Nanobody replacements against a GTP cyclohydrolase 1 type 2 homolog

The target is a GTP cyclohydrolase 1 type 2 homolog from Spirochaetaceae.

Target sequence: MKLKELDKFLRDKLEIANFSFDASLNGIQIACSDKEIKKIGYAVDASLATIKKAAEAGCDMLFVHHGLFWGEPIAIRGPHYDRVKACLDNDMALYACHLPLDAHPVFGNNAQMAQCLGMKGYDMFSEYHGRMIGVKGKLPFPMSVEQVIRLLDFSDASGLRTLEFGKDLCESVGIVSGGAGNDVADAIADGLDLFITGEIYHQNFHEALENKINVIAGGHYQSETFGVKAVMRMVLGELGIEGEFISWPTAL

Starting nanobody, numbered sequentially along the chain: QVQLVESGGGLVQAGGSLRLSCAASGRSLHRYIVGWFRQAPGKEREIVGAIDWGGVFIYYADSVRGRVTISRDYAQNTVYLQMNSLKPEDTAVYYCAAFDPDTLSIKTITKGYDYWGQGTQVTVSS

Predicted starting complex, target first:
């Protein structure tokens, strides 16, 4: 399968067209030559390290949640030049999928975390620019904050932060990956026991305490590994294309 | 560390059915590919099939295709192997295995497993 055909498949599968408001230029950000895509690297972030690691692994494309091109023009110089040059020198495409991979009800970061917790069903949650990005629902049985952290494999995350101001055992949960600490307000409005995100901010402490809600911030990086790994599995299953997850944690 | 425990093995007559279970503890299986393997006396261990926990794909070995079904129960953190139309040749110790793929290919699905259960005996009499 060549890059153009793969792009068409991914745009359809991940519903990229529904997210024209996204600042990320979702899709092909850097092309490759007219060749077959035989191996895909998967990473949270496009950085010099992840690009070089994917090239060393023999990847024909790097699929990322956070790409190099966002709505504002940037000159290709300094570190940006180094990143673009590394892709071109290795004939490796760069493919980005940002908000569609948060919101997707199957492959999205938030849906994948819900599945990891064993949730049988979940609703859309937390509106951003007229689209629901997160998920909410009931845990399969009451769980402590510590049990949830273990199920999501957040115990090893150096960026892990918790606010345990609510119930000892949580039954309802809202999930928004990444830098969505302020969306705790949506979880409070819905009367949820637990809010799960990547990052929380200073003011979120008072809001969570005064409203007696539990918050888990598992790290921006850690909370956004789920989507790219789900895409890797889907692409192997549907297209037979080999994948490699490229790990480069930020501790944030 | 994920810990795997198989159950459901036993003696069954040819043409019969069994359902094997693989219960996991320690971690959610969500990030794992879970495989079923078997080893008959004097033979090498061979894959029966594998499932992505998230349900994105299921793989079956050609030798058992059409006679087995792999499924999962998210709430019980358990994977099942339903075997039908059993033959004496299906007599083996059956193992559940899991790995968290950094590299994902047909080769890694058939050989790349890090965590193994103790196995459960299946005996098919004629």
């Amino acid at each position: 399968m060549k890059l153009k055909e793969l792009d068409k498949f991914l745009r359809d599968k991940l519903e990229i067209a529904n997210f024209s408001f996204d600042a990320s230029l979702n899709g092909i950000q850097i092309a490759c030559s007219d060749k077959e895509i035989k191996k895909i690297g998967y990473a949270v972030d496009a950085s010099l390290a992840t690009i070089k690691k994917a090239a060393e692994a023999g990847c024909d494309m790097l699929f990322v949640h956070h790409g190099l091109f966002w709505g504002e023009p940037i000159a290709i110089r300094g570190p940006h030049y180094d990143r673009v040059k590394a892709c071109l020198d290795n004939d490796m495409a760069l493919y980005a999928c940002h908000l569609p991979l948060d919101a997707h009800p199957v492959f999205g970061n938030n849906a994948q975390m819900a599945q990891c917790l064993g949730m049988k069903g979940y609703d859309m949650f937390s509106e951003y620019h007229g689209r629901m990005i997160g998920v909410k629902g009931k845990l399969p049985f009451p769980m402590s904050v510590e049990q949830v952290i273990r199920l999501l494999d957040f115990s090893d995350a150096s960026g892990l932060r918790t606010l345990e101001f609510g119930k000892d055992l949580c039954e309802s949960v809202g999930i928004v990956s990444g830098g969505a600490g302020n969306d705790v307000a949506d979880a409070i409005a819905d009367g949820l026991d637990l809010f799960i995100t990547g990052e929380i901010y200073h003011q979120n402490f008072h809001e969570a305490l005064e409203n007696k809600i539990n918050v888990i911030a598992g790290g921006h990086y850690q909370s956004e590994t789920f989507g790219v790994k789900a895409v890797m599995r889907m692409v192997l299953g549907e297209l037979g294309i080999e994948g490699e997850f490229i790990s480069w944690p930020t501790a944030l | 560390q994920v810990q795997l425990v198989e159950s459901g093995g036993g003696l069954v007559q040819a043409g019969g059915s069994l359902r094997l279970s693989c219960a996991a503890s320690g971690r959610s299986l969500h990030r794992y590919i879970v495989g079923w393997f078997r080893q008959a006396p004097g033979k090498e261990r061979e894959i029966v099939g594998a499932i992505d926990w998230g349900g994105v794909f299921i793989y079956y070995a050609d030798s058992v295709r059409g006679r087995v079904t792999i499924s999962r129960d998210y709430a019980q953190n358990t994977v099942y192997l339903q075997m039908n139309s059993l033959k004496p040749e299906d007599t083996a110790v059956y193992y559940c295995a899991a790995f968290d793929p950094d590299t994902l290919s047909i080769k890694t699905i058939t050989k790349g497993y890090d965590y193994w259960g103790q196995g459960t005996q299946v005996t098919v009499s004629s």

Every structure and outcome described here is a computed prediction, not a measurement.

Q: The binder's Ile33, in CDR1, just grazes target Arg233. What does Ile33→Arg do?

A: The design ranks far worse, with no reliable binding pose. Two neighboring positive charges probably repel each other.

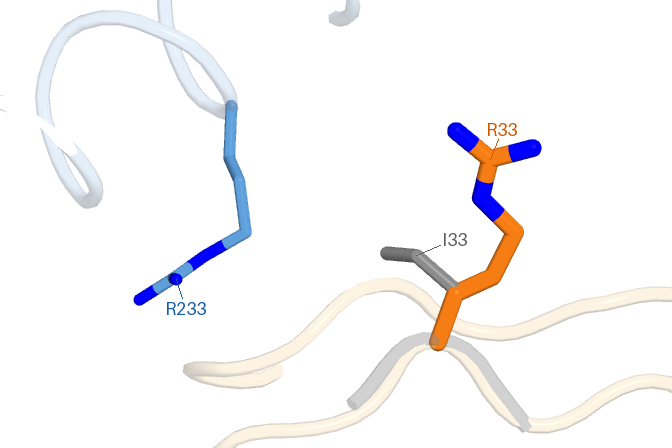
Ile33→Arg is overlaid on the earlier pose near target Arg233, with the old side chain gray, the new one orange and target residues blue. The close-ups each come from a single predicted structure, whose polar contacts are dashed; only those that persist from model to model count as bonds in the text.

Q: In CDR2, Val56 rests against target Phe107, Arg233 and Met234, and Phe57 against target Gly237. How does Val56→Asp with Phe57→Tyr fare?

A: The pair is predicted to be very harmful, and no convincing complex forms. Burying a charge beside nonpolar residues may be costly, though this design cannot separate the two replacements.

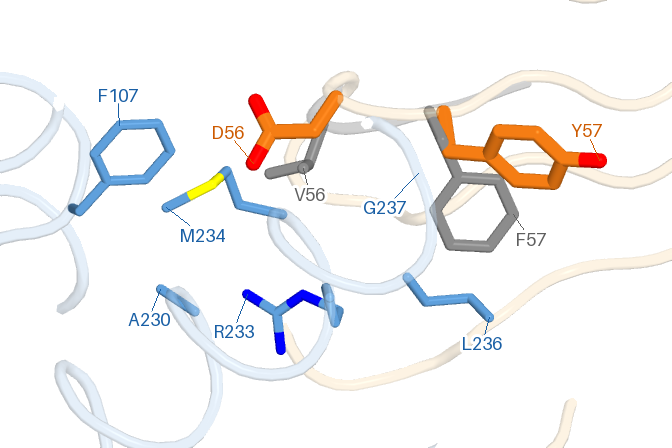
Val56→Asp and Phe57→Tyr are overlaid on the earlier pose near target Phe107, Arg233, Met234 and Gly237.

Q: What if Phe57→Ala alone removes the ring lying on target Gly237?

A: This ranks much worse, leaving the pose uncertain. Glycine exposes a flat patch of helix that a ring can cover and alanine probably cannot.

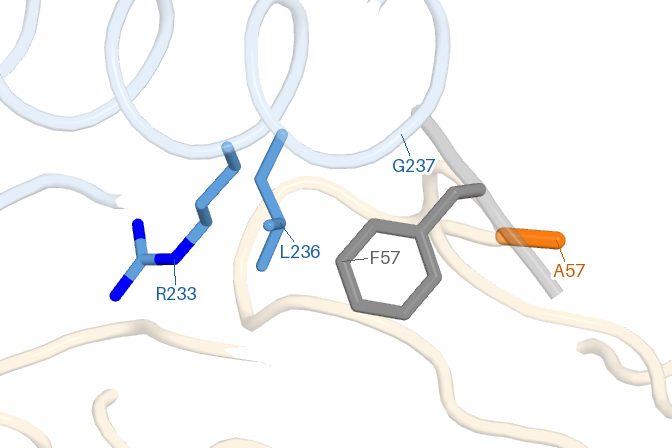
Phe57→Ala appears with target Arg233, Leu236 and Gly237.

Q: His30 in CDR1 hydrogen-bonds to target Gln112 and touches Gln115, Cys116 and Phe226. Leu104 in CDR3 nestles against target Met232, Arg233 and Leu236, its backbone bonded to Gly243. What follows from His30→Leu with Leu104→Gly?

A: The design ranks worse. The pose shifts, Leu30 keeps only target Cys116, and Gly104 hardly makes contact. Lost packing at either position may outweigh the contacts gained elsewhere.

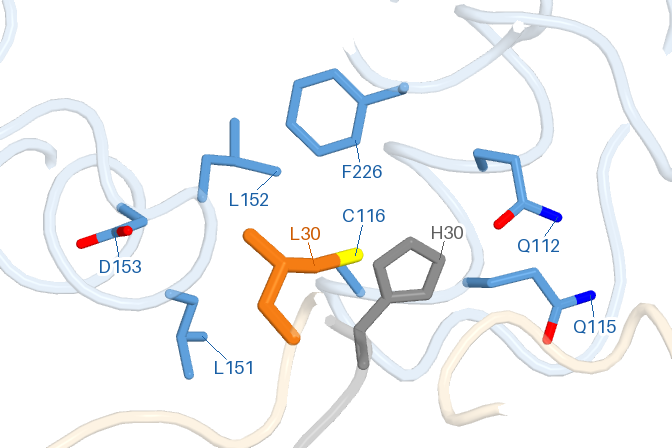
His30→Leu appears with target Gln112, Gln115, Cys116 and Phe226.

Q: Ile109 in CDR3 leans on target Leu236. What does Ile109→Gly do?

A: It is predicted to be very harmful, and no dependable pose emerges. Glycine removes a nonpolar contact and may also loosen the loop.

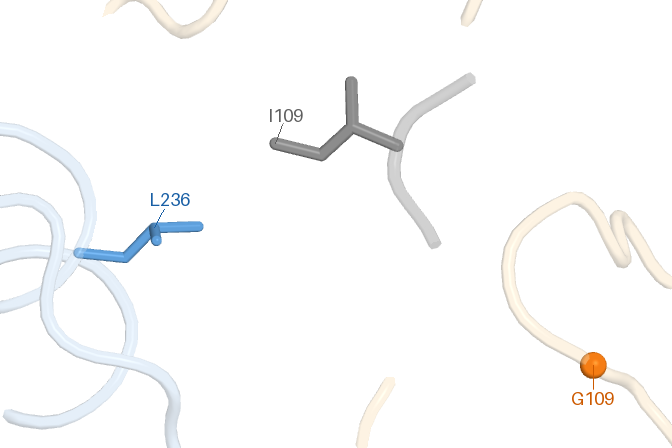
Ile109→Gly is overlaid on the earlier pose beside target Leu236.

Q: Val34 in CDR1 has no consistent contact with the target. How does Val34→Met fare?

A: It ranks far better and becomes the working design. Met34 also stays off the target, but neighboring Ile33 now packs against target Arg233. Methionine may adjust the loop from within the nanobody.

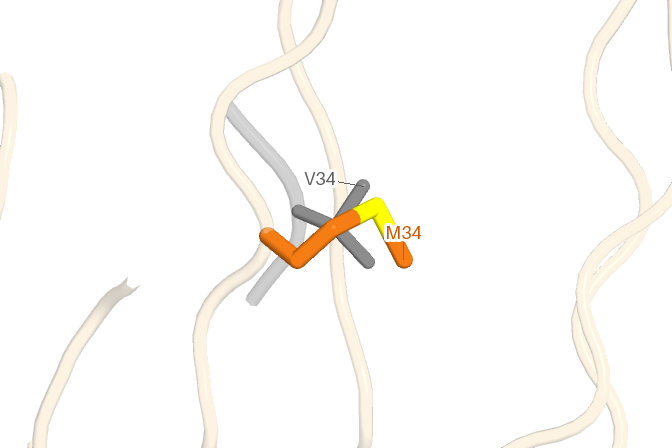
Val34→Met is shown, with no target residue close enough to draw.

Q: Ser28 in CDR1 now only brushes target Asp153. What comes of Ser28→Gly?

A: The replacement is predicted to be helpful and joins the working design. Gly28 makes the same faint contact, while framework Arg72 gains a hydrogen bond to target Gln115. Any benefit seems indirect, since the local contacts do not explain it.

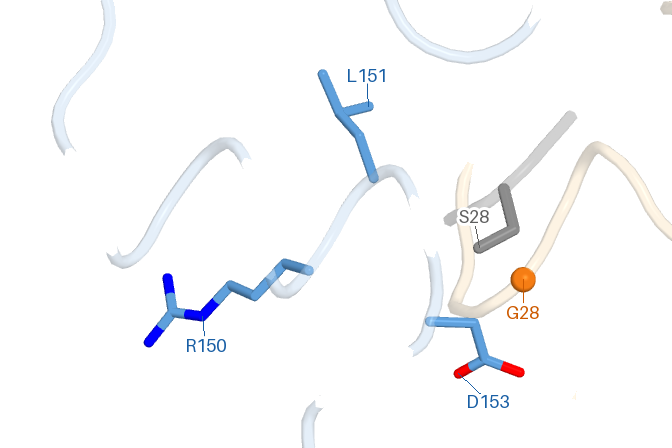
Ser28→Gly appears with target Arg150, Leu151 and Asp153.

Q: Gly28 grazes target Asp153, while His30 now touches target Cys116, Leu152 and Phe226 and bonds through its backbone to Arg233. What about Gly28→Asn with His30→Tyr?

A: Together they rank worse. Asn28 hydrogen-bonds to target Asp153, but binder Arg27 loses its salt bridge there, and Tyr30 keeps only target Cys116 and Phe226. The new bond may not repay those losses.

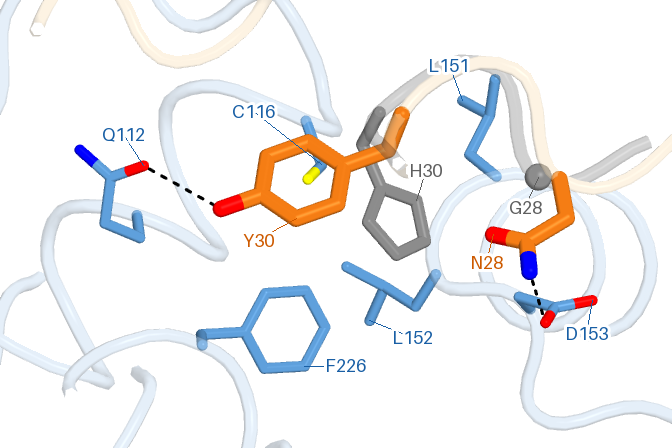
Gly28→Asn and His30→Tyr appear with target Cys116, Leu152, Asp153 and Phe226.

Q: Leu104 sits against target Met232, Arg233 and Leu236 and bonds to Gly243. What does Leu104→Ser do?

A: The design ranks far worse. Ser104 holds none of these contacts, even the backbone bond. A small polar side chain probably cannot fill this largely nonpolar patch.

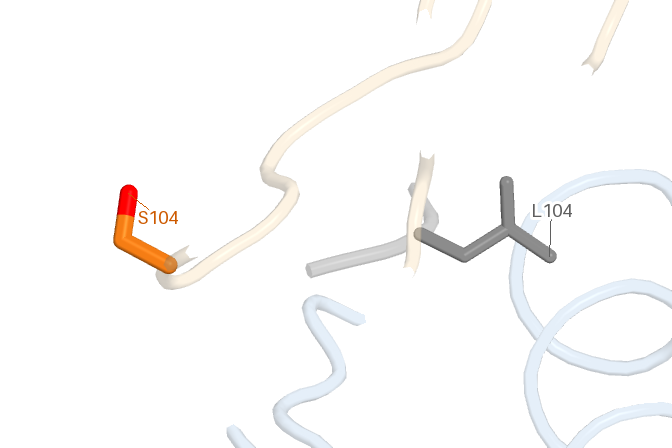
Leu104→Ser is shown with the old binder overlaid on the new pose and no target residue close enough to draw.

Q: Ser105 in CDR3 lies against target Glu242. How does Ser105→Tyr fare?

A: It is predicted to be very harmful, leaving the binder without a clear placement. The ring may be too bulky where the loop meets the target's strand.

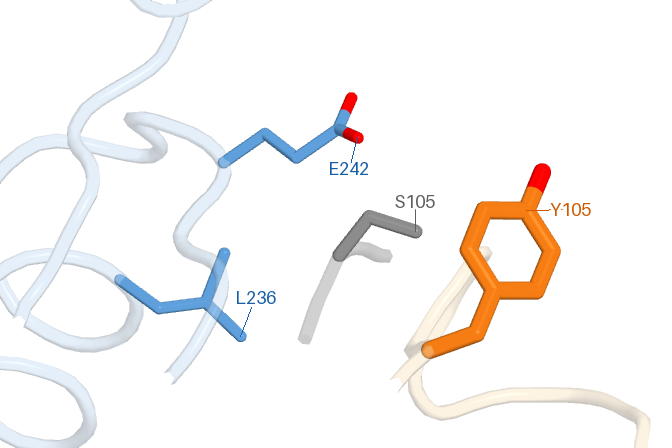
Ser105→Tyr is overlaid on the earlier pose near target Leu236 and Glu242.

Q: Neither Ile58 in CDR2 nor Pro101 in CDR3 consistently touches the target. What follows from Ile58→Thr with Pro101→Ala?

A: The pair ranks better, and both enter the working design. Thr58 stays clear, and Ala101 only skims target Met232 and Arg233. Removing proline might relax CDR3, or threonine might suit its surroundings better; the contacts do not decide.

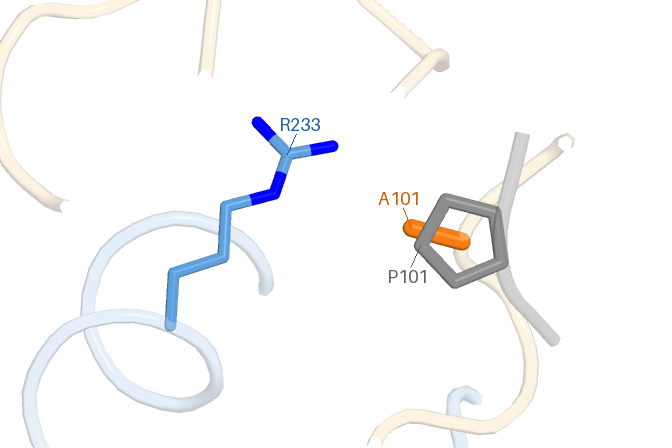
Pro101→Ala appears beside target Arg233.

Q: Asp102 in CDR3 pairs backbone to backbone with target Phe245, and Ser105 touches target Glu242. What about Asp102→Glu with Ser105→Phe?

A: This design ranks much worse. Glu102 forms a salt bridge with target Lys229 in place of the backbone bond, and Phe105 has no lasting contact. CDR3 probably slips off the target's strand, through either replacement or both.

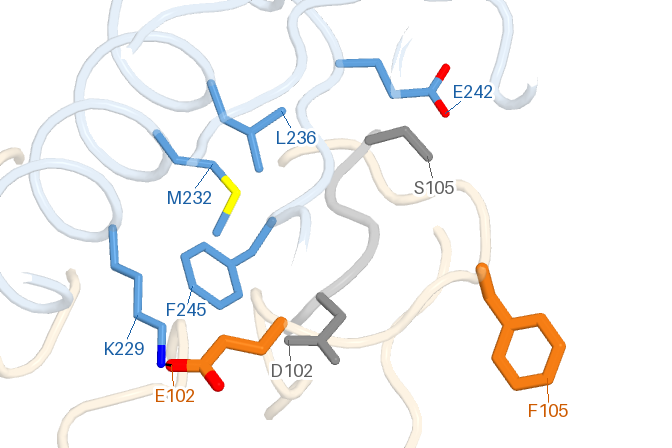
Asp102→Glu and Ser105→Phe appear with target Lys229, Glu242 and Phe245.

Q: What does Asp102→His do alone, at the residue bonded to target Phe245?

A: It is predicted to be very harmful. His102 loses the bond and merely brushes target Lys229 and Arg233. Aspartate's short, negative side chain may help position the backbone near these positive residues.

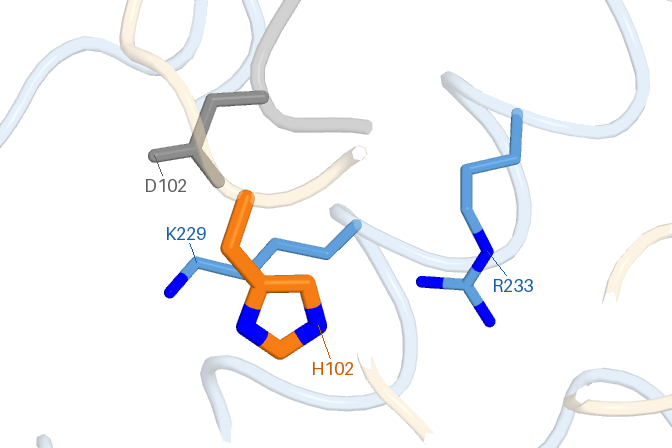
Asp102→His appears near target Lys229 and Arg233, with the old binder overlaid on the new pose.

Q: How does Leu104→Tyr fare, where leucine meets target Met232, Arg233, Leu236 and Gly243?

A: Tyrosine ranks far worse. Only a faint contact with target Gly243 remains, suggesting that the ring does not fit leucine's space.

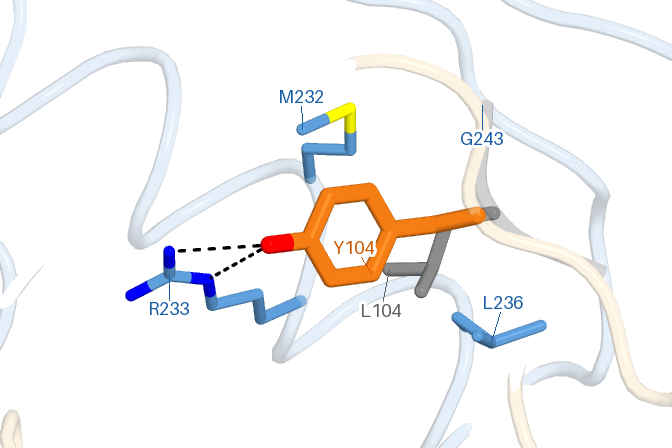
Leu104→Tyr appears with target Met232, Arg233, Leu236 and Gly243.

Q: Val56 now touches target Phe107, Ala230 and Arg233, and Leu104 still fills the patch around target Met232. What comes of Val56→Gly with Leu104→Ile?

A: The combination ranks far worse. Ile104 preserves leucine's contacts, whereas Gly56 scarcely reaches the target and binder Phe57 loses target Leu236. This points toward the missing valine, although isoleucine is not tested alone.

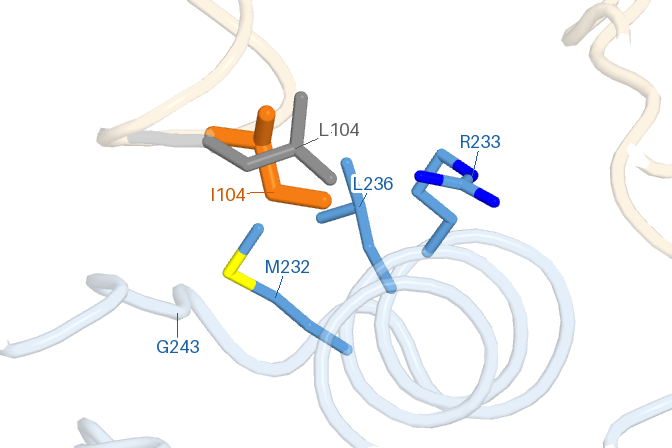
Leu104→Ile appears with target Met232, Arg233, Leu236 and Gly243.

Q: Phe57 now covers target Arg233, Leu236 and Gly237. What does Phe57→Tyr do alone?

A: It is predicted to be harmless, ranking about the same, and the working design keeps phenylalanine. Tyr57 covers the same residues, so the ring seems to be what matters. That casts suspicion on Val56→Asp in the earlier pair, though the binder has since changed.

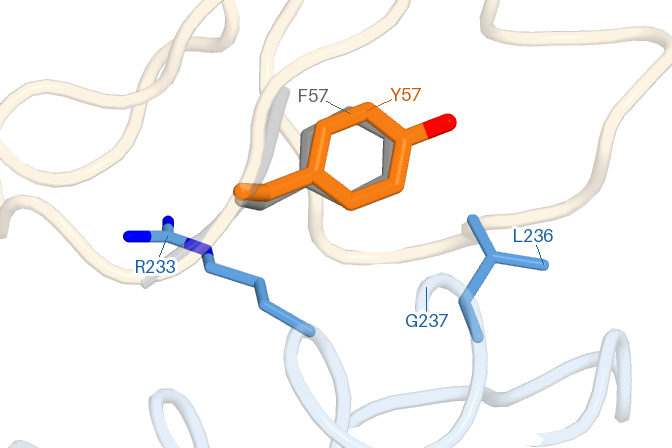
Phe57→Tyr appears with target Arg233, Leu236 and Gly237.

Q: Gly28 still only grazes target Asp153. What happens on reverting it with Gly28→Ser?

A: The ranking is essentially unchanged, and glycine stays. Ser28 hydrogen-bonds to target Asp153, while binder Arg27 loses its bond to the backbone of target Phe154. These may cancel, and glycine's earlier advantage seems to depend on context.

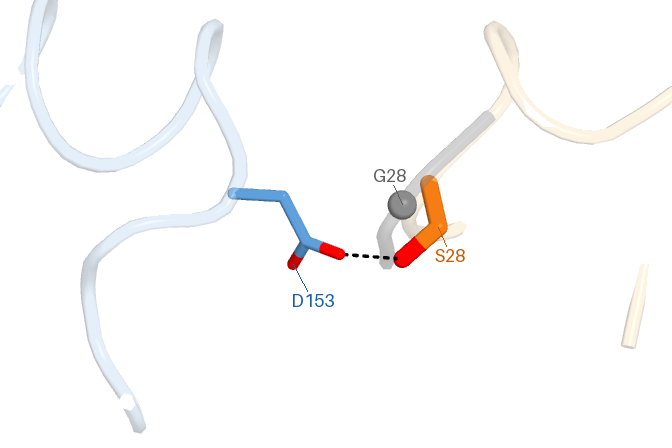
Gly28→Ser appears beside target Asp153.

The best design carries Ser28→Gly, Val34→Met, Ile58→Thr and Pro101→Ala. It ranks far better than the start, with a confidently predicted interface.

Final sequence: QVQLVESGGGLVQAGGSLRLSCAASGRGLHRYIMGWFRQAPGKEREIVGAIDWGGVFTYYADSVRGRVTISRDYAQNTVYLQMNSLKPEDTAVYYCAAFDADTLSIKTITKGYDYWGQGTQVTVSS

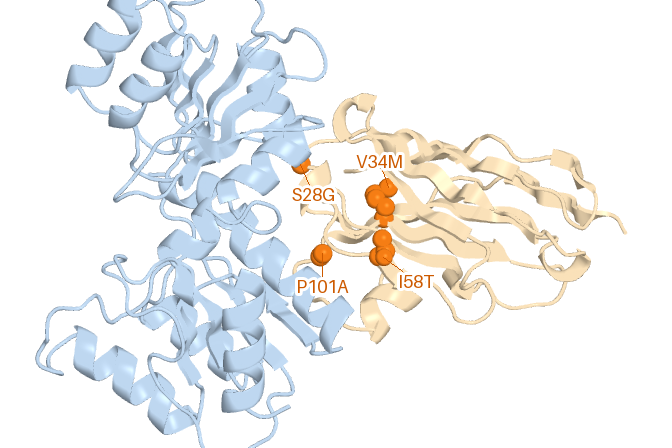
The final complex shows the target in pale blue and the binder in pale orange, with side chains that differ from the start as orange spheres.

The predictions favor a binder that covers the target helix around Arg233 and Leu236 with fitted nonpolar side chains: Val56, an aromatic ring at 57, Leu104 and Ile109. Binder Asp52 supplies a salt bridge to target Arg233. In CDR3, they favor Asp102 and a small Ser105, with the backbones of 102 and 104 bonded to target Phe245 and Gly243. In CDR1, Arg27 and Arg31 pair with target Asp153, while His30 rests on target Cys116, Leu152 and Phe226.

They disfavor a positive charge at binder position 33, trimming the nonpolar anchors, histidine at 102, and bulky rings at 104 or 105. The predicted gains come from positions that hardly touch the target, with the main contact residues left in place.